The target was an antibiotic biosynthesis monooxygenase from Sinomicrobium weinanense, possibly one domain of the full protein. Its site consisted of a helical surface and an adjoining loop and strand, and the binder was a nanobody of 118 residues.

Target sequence: MKPKIVMQSVYVIAAMLFFLSQKGFSQLKSENMNTNHSLEVIRYTIPKSQHKNFEQAYSEAGKHLQSSAYCLGYNIVHGDEDPDNYIVFIQWTSADEHLNGFRKSPEFTPFLNLVRPFYNNIQEMKHYNPTTIQWTKE

Starting nanobody: QVQLQESGGGLVQAGGSLRLSCAASGTSKIVKVMGWYRQAPGKERELVAGIDLMGITEYADSVKSRFTISRDNAKNTVYLQMNSLKPEDTAVYYCAAAKSINSATLYWGQGTQVTVSS

Co-folded model of the target and the binder:
Amino acid sequence: MKPKIVMQSVYVIAAMLFFLSQKGFSQLKSENMNTNHSLEVIRYTIPKSQHKNFEQAYSEAGKHLQSSAYCLGYNIVHGDEDPDNYIVFIQWTSADEHLNGFRKSPEFTPFLNLVRPFYNNIQEMKHYNPTTIQWTKE
Amino acid sequence: QVQLQESGGGLVQAGGSLRLSCAASGTSKIVKVMGWYRQAPGKERELVAGIDLMGITEYADSVKSRFTISRDNAKNTVYLQMNSLKPEDTAVYYCAAAKSINSATLYWGQGTQVTVSS
């Protein structure tokens, strides 16, 4: 529920700074409302002894996502009821651009090398089509 | 236990094309590595192509540029597009899968015959 809120919070802060700096808000909103975007959801089971290493790897891997023209945001959570259950959310400009753009870009190999040690921990990896249904409390 | 079901084999003239498919069942989890091996009469089984869950591929030199491996992770299904087929490609083609990239255990299909006539 809250992964898009982290992305929206970043855009809200940037929009507020734009307002204070006389920048337009409508440009940022229109970019965030594109329903052709794709949400990748990767579910991992990470043993407790590896939680720190997993989070460090994704912290570093996130830098390569930030550099990509195809990644619009990411966040990572793990379960309250099952703390070993991690979910990685990555918003892409489209599923096609993820699979045929990012995976063929110079950012892919350094990203892959950081996350590859956890391949055997992946349980599911799927793309989702966002709807227009979203709301964030200020 | 993982079960593999191949389809798409058959008889084709040299220069023709075939598309093999293999679906994995008996698991709800993404299969980490899938691929194709082949065995011609009197020869040892050899790797043809392999693909991991991130789309990284490996090909035997003899099929590079003519064969393309792909997968659908949601269906745990692997495909082999075979173009410009030669009589030397005649073999039983076996689907193979591993649940882990560091597992010594491979799961095998029953095989599908591909025959390329001159």
């Amino acid at each position: 529920m809250k992964p898009k809120i982290v992305m929206q919070s970043v855009y809200v802060i940037a929009a507020m700074l734009f307002f204070l700096s006389q920048k337009g808000f409508s440009q940022l909103k229109s970019e965030n409302m594109n329903t052709n975007h794709s949400l990748e959801v990767i579910r991992y089971t990470i043993p407790k002894s590896q939680h720190k290493n997993f989070e460090q790897a994704y912290s570093e891997a996130g830098k390569h996502l930030q550099s990509s023209a195809y990644c619009l945001g990411y966040n990572i959570v793990h379960g309250d009821e099952d703390p070993d259950n991690y979910i990685v959310f990555i918003q892409w400009t489209s599923a096609d651009e993820h699979l045929n753009g990012f995976r063929k870009s110079p950012e892919f190999t350094p990203f892959l090398n950081l996350v590859r040690p956890f391949y055997n921990n992946i349980q599911e990896m799927k793309h989702y089509n966002p709807t227009t249904i979203q709301w964030t409390k200020e | 236990q993982v079960q593999l079901q191949e389809s798409g084999g058959g008889l084709v003239q040299a220069g023709g094309s075939l598309r093999l498919s293999c679906a994995a069942s008996g698991t709800s989890k993404i299969v980490k590595v899938m691929g194709w091996y082949r065995q011609a009469p009197g020869k040892e089984r050899e790797l043809v192509a392999g693909i991991d869950l991130m789309g990284i591929t490996e090909y035997a030199d003899s099929v590079k540029s003519r064969f393309t491996i792909s997968r659908d992770n949601a269906k745990n299904t692997v495909y082999l597009q075979m173009n410009s087929l030669k009589p030397e490609d005649t073999a039983v083609y076996y689907c193979a899968a591993a649940k882990s990239i560091n597992s010594a255990t491979l799961y095998w299909g029953q095989g599908t015959q591909v025959t390329v006539s001159s």

Numbering is sequential along each chain and follows no antibody scheme. The target's site ran from R103 to M125; all lower-numbered residues named here are the binder's. Structures and changes in binding alike were computed, and none was confirmed by measurement. Each variant was compared with its parent, the best design up to that point.

The replacement I56E changed a CDR2 isoleucine that rested against target L112. It was predicted to strengthen binding. The glutamate kept that contact and added a salt bridge to target R116, probably because its methylene groups could lie against the leucine while its carboxylate reached the arginine. This variant became the parent.

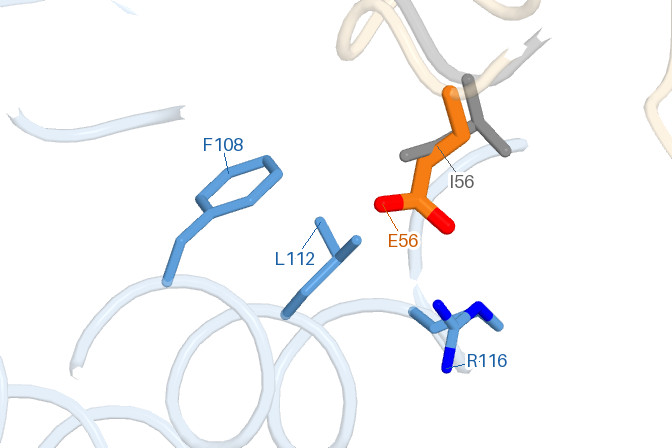
I56E near target F108, L112 and R116, with the old side chain gray, the new one orange and target residues blue. The close-ups each come from a single predicted structure, whose polar contacts are dashed; the text goes by what most predictions agree on, which may be fewer bonds.

M54W/I101T altered two loops. In CDR2, M54 touched target L112, Y119 and M125 and hydrogen-bonded through its backbone to R103; in CDR3, I101 lay against Y119 and N120, with a backbone hydrogen bond to the latter. This variant was expected to bind far more weakly than the parent. No reliable complex was obtained. The bulky indole, the smaller and more polar threonine, or both may have disrupted the packing.

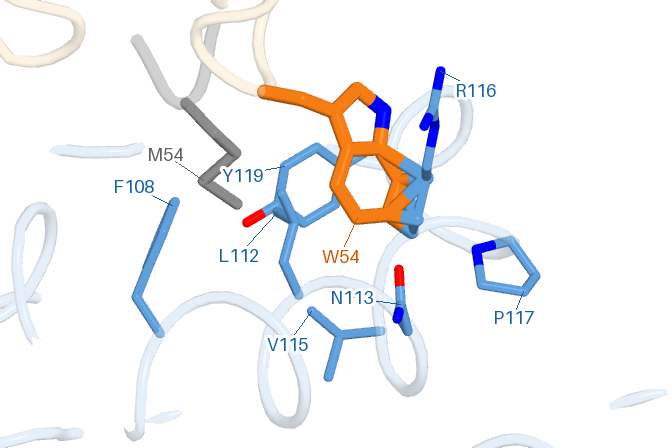
M54W beside target F108, L112, N113, V115, R116, P117 and Y119.

I30V shortened a CDR1 residue that touched target M125 and shared a backbone hydrogen bond with Q123. Predicted binding remained comparable. Valine kept the bond and leaned on I122 instead, while binder I101 lost its packing against N120. A bond between backbones need not depend on the side chain, which may explain the tolerance. The parent was retained.

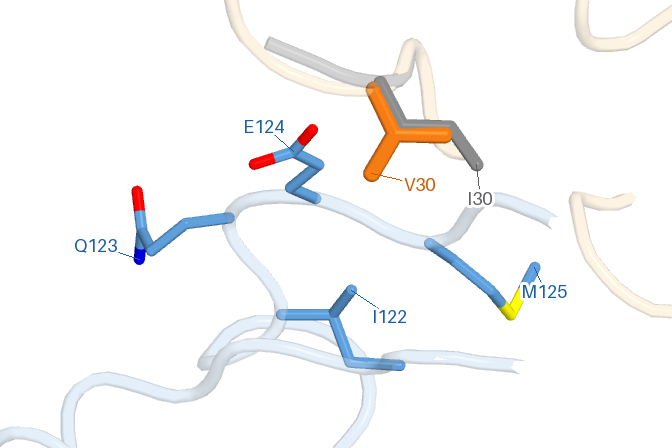
I30V beside target I122, Q123, E124 and M125.

S100R replaced a CDR3 serine that only grazed target N120 in the parent. The variant was predicted to bind more avidly. Arginine lay against N120 without forming a salt bridge, so the gain plausibly came from the surface offered by its long side chain. It was carried forward.

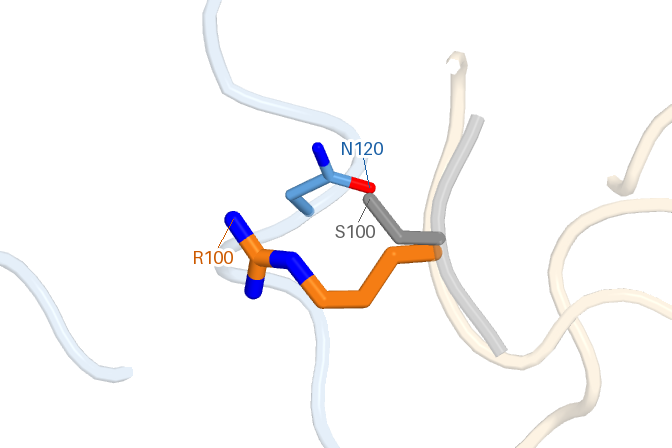
S100R beside target N120.

I30V was then tried in this new parent, where I30 still touched target M125. The prediction classed it as affinity-neutral. Valine again met I122 and made the backbone bond to Q123, apparently trading one hydrophobic contact for another. Isoleucine stayed.

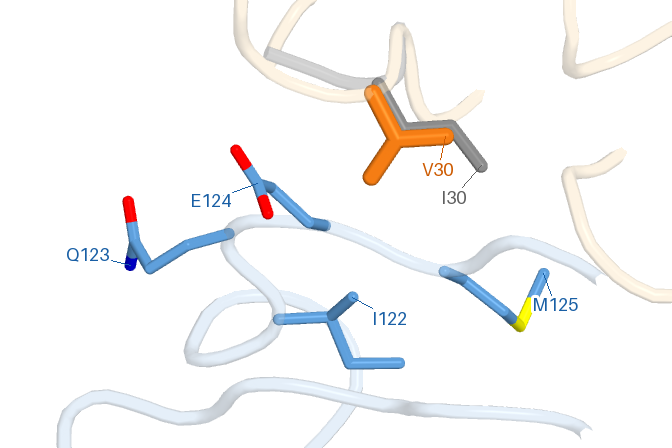
I30V in the R100 parent, beside target I122, Q123, E124 and M125.

I101N acted alone on the isoleucine that lay against target Y119 and N120 and bonded to N120 through its backbone. It was predicted to weaken binding severely, and the binder could not be placed with confidence. Asparagine is similar in size but polar, which suggested that the tyrosine needed a hydrophobic partner. Threonine may have suffered for the same reason.

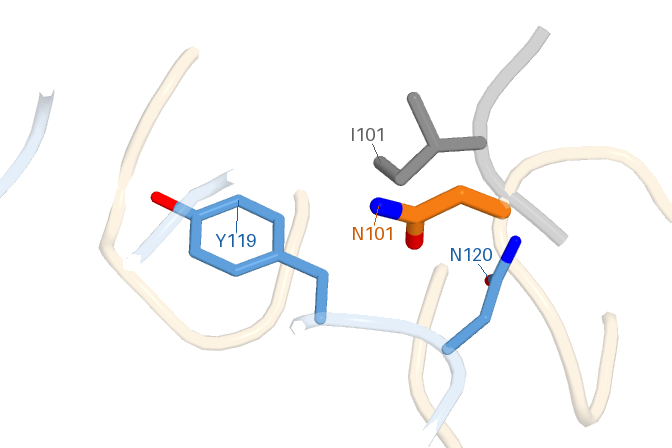
I101N beside target Y119 and N120.

K29S removed a CDR1 lysine that hydrogen-bonded to target Q123. This variant was expected to bind about as tightly as the parent. Serine touched Q123 without the bond, and the binder shifted on the target. The bond seemed to be worth little, as is common where water competes for polar groups. The parent was unchanged.

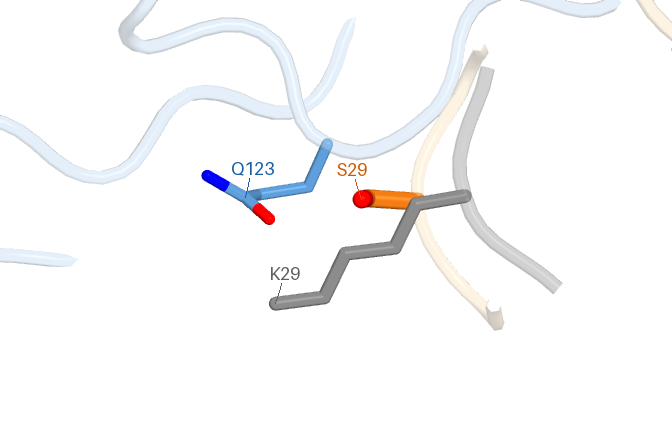
K29S beside target Q123.

E56D took one methylene from the glutamate that touched target L112 and paired with R116. Modelled binding deteriorated. Aspartate preserved the salt bridge but lost the leucine contact. Isoleucine had supplied only the packing and aspartate only the charge, so glutamate, which was kept, probably owed its advantage to supplying both.

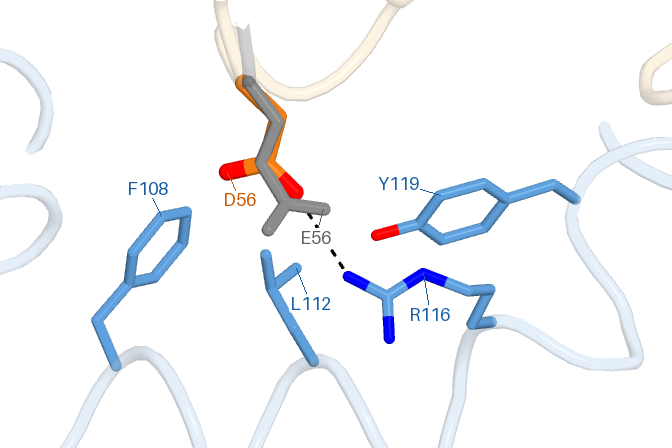
E56D near target F108, L112, R116 and Y119.

I30V/K99F/N102D combined the shortening of I30, which touched target M125, with replacements at two CDR3 positions that had no steady contact. The variant was predicted to bind more avidly than the parent. D102 hydrogen-bonded to target N120, F99 brushed the same residue, and V30 met Q123 and E124, while binder K29 lost its bond to Q123. Since I30V alone had been neutral, the CDR3 pair was the likelier source of the gain, though neither member was isolated. All three were carried forward.

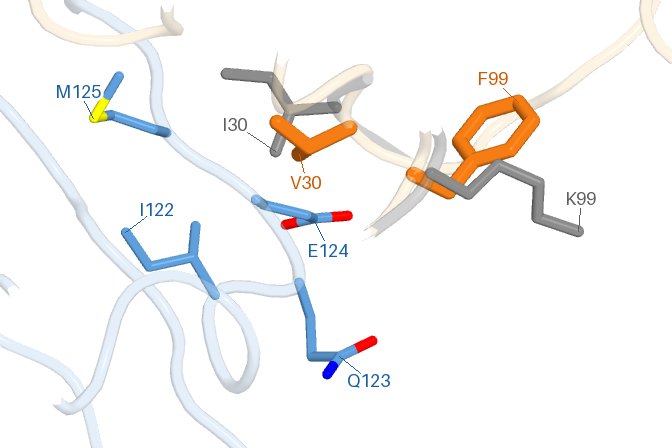
I30V and K99F, with target I122, Q123, E124 and M125.

V30L/R100N/D102Y changed the valine lying against target Q123 and E124, the arginine resting on N120, and the aspartate bonded to N120. The prediction classed it as strongly affinity-reducing. Yet L30 touched I122, N100 both touched and hydrogen-bonded to N120, and Y102 lay against N120. These contacts did not explain so large a decline, and no single replacement could be blamed. The parent stood.

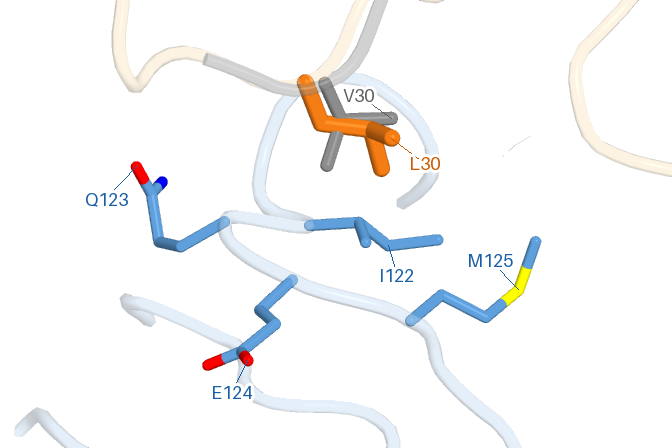
V30L beside target I122, Q123, E124 and M125.

D52E/T57A changed two CDR2 residues, an aspartate in marginal contact with target Y119 and a threonine with no steady contact. The pair was predicted to strengthen binding. E52 formed a salt bridge with target R116, while A57 remained out of contact. Binder M54 also gained a contact with F108, and I101 one with R116. The longer reach of glutamate was a plausible cause, although an indirect effect of alanine could not be excluded. This variant became the parent.

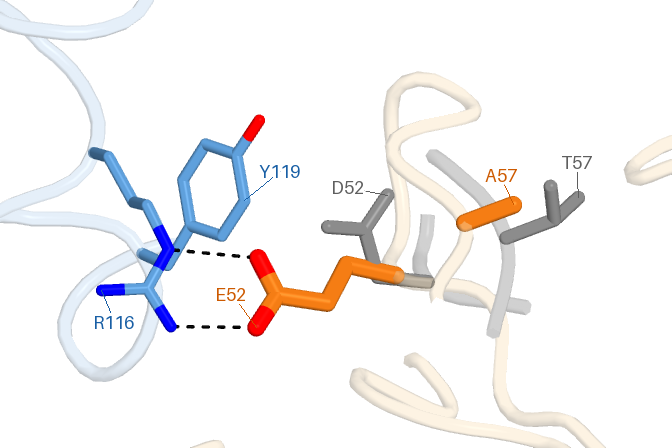
D52E and T57A, with target R116 and Y119.

R100T replaced the arginine lying against target N120. This variant was expected to bind more weakly. Threonine still touched N120, but binder D102 lost its hydrogen bond to that residue and I101 lost contact with R116. The long side chain may therefore have helped to position its CDR3 neighbours, and it was retained.

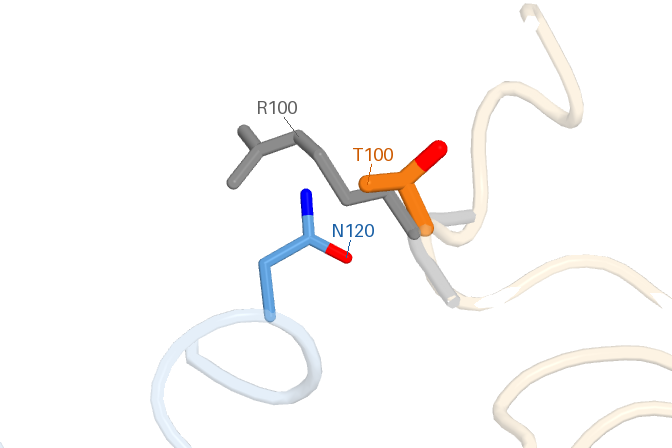
R100T beside target N120.

L53Q changed a CDR2 leucine nestled against target Y119, I122 and M125. Predicted binding deteriorated sharply, and no dependable arrangement of the complex emerged. Burying an amide among these largely nonpolar side chains would probably cost its hydrogen bonds to water with little in return.

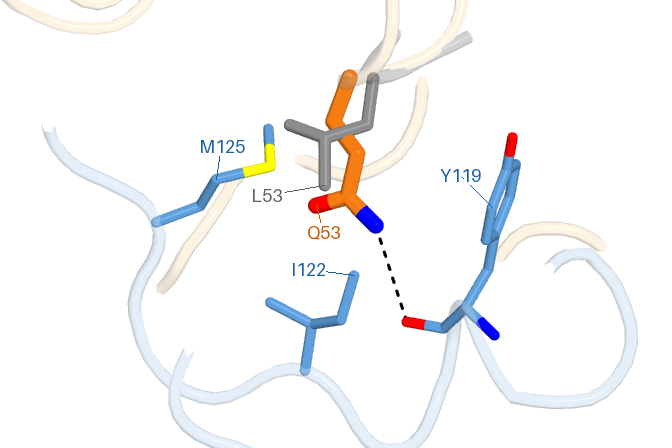
L53Q beside target Y119, I122 and M125.

L53F/R100G/I101V enlarged the same leucine, removed the arginine resting on target N120, and shortened the isoleucine that touched R116 and Y119 and bonded through its backbone to N120. The variant was predicted to bind far less avidly, and its placement was uncertain. Crowding by the ring, added flexibility from glycine and reduced packing by valine were all possible, but could not be separated.

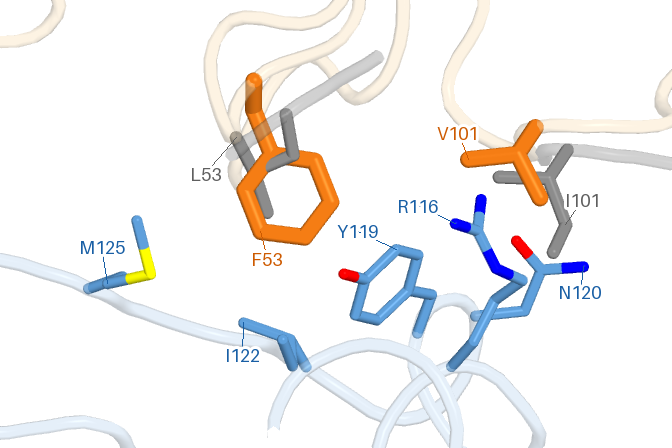
L53F and I101V, with target R116, Y119, N120, I122 and M125.

K32S/L53G truncated the leucine together with a CDR1 lysine that lay along target Y119, N120 and I122 and hydrogen-bonded to the I122 backbone. The prediction classed it as strongly affinity-reducing, again without a credible complex. The shortened residues presumably left Y119 and I122 poorly covered, although the lysine's own share remained unknown.

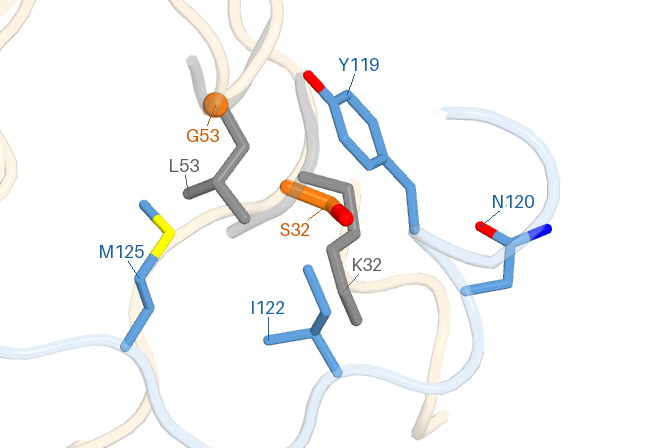
K32S and L53G, with the variant laid onto the earlier design's pose, beside target Y119, N120, I122 and M125.

D102S replaced the aspartate hydrogen-bonded to target N120. It was predicted to weaken binding greatly. Serine made no steady contact, and binder I101 drew away from R116. The hydroxyl was probably too short and, like the original asparagine, lacked the charge that makes a carboxylate a strong hydrogen-bond acceptor. Aspartate stayed.

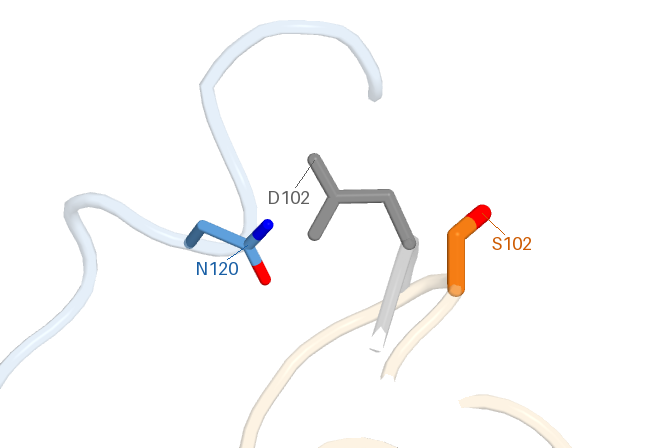
D102S beside target N120.

F99H exchanged a phenylalanine that only brushed target N120 for a smaller, more polar ring. This variant was expected to bind far more weakly. Histidine had no steady contact; elsewhere, binder M54 lost contact with R103 and F108, and I101 with R116. So slight a direct contact could hardly explain the decline, and phenylalanine may instead have supported the binding loops from within the nanobody. The parent was kept.

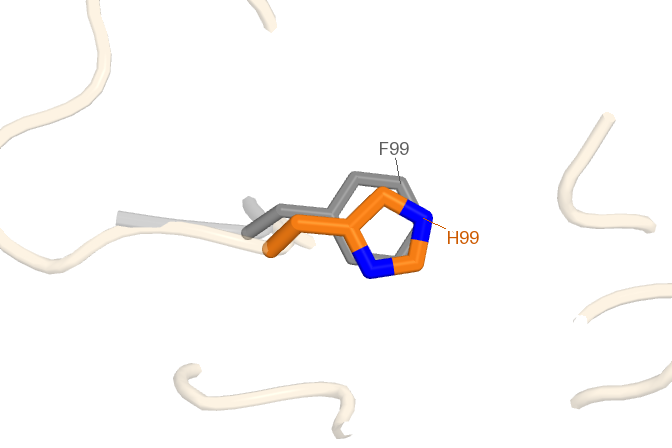
F99H, with no target residue close enough to be drawn.

The best design overall carried I30V/D52E/I56E/T57A/K99F/S100R/N102D. It was predicted to bind far better than the starting nanobody, with a confidently modelled interface.

Final nanobody: QVQLQESGGGLVQAGGSLRLSCAASGTSKVVKVMGWYRQAPGKERELVAGIELMGEAEYADSVKSRFTISRDNAKNTVYLQMNSLKPEDTAVYYCAAAFRIDSATLYWGQGTQVTVSS

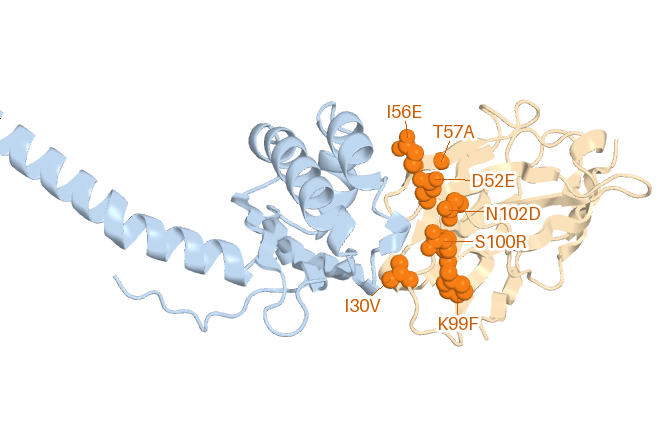
The final complex, with the target pale blue, the binder pale orange and side chains that differ from the start as orange spheres.

The predictions favored a hydrophobic centre bordered by well-placed polar groups. Binder L53 covered target Y119, I122 and M125; M54 spread over R103, F108, L112, V115 and Y119; and I101 lay against R116 and Y119. Beside them, K32 reached the I122 backbone. Polar replacements at binder positions 53 and 101 were strongly disfavored, as were the combinations that enlarged or truncated these central residues.

At the border, the predictions favored glutamate at binder positions 52 and 56. In the final model, E52 held the salt bridge to target R116 and E56 rested on L112. Around target N120, they favored a long arginine at binder position 100, the backbone bond from I101 and a carboxylate at 102, with phenylalanine at 99 in apparent support. Binder positions 29 and 30 tolerated the smaller residues tried, whereas shortening E56, R100 or D102, or making F99 more polar, was predicted to cost affinity.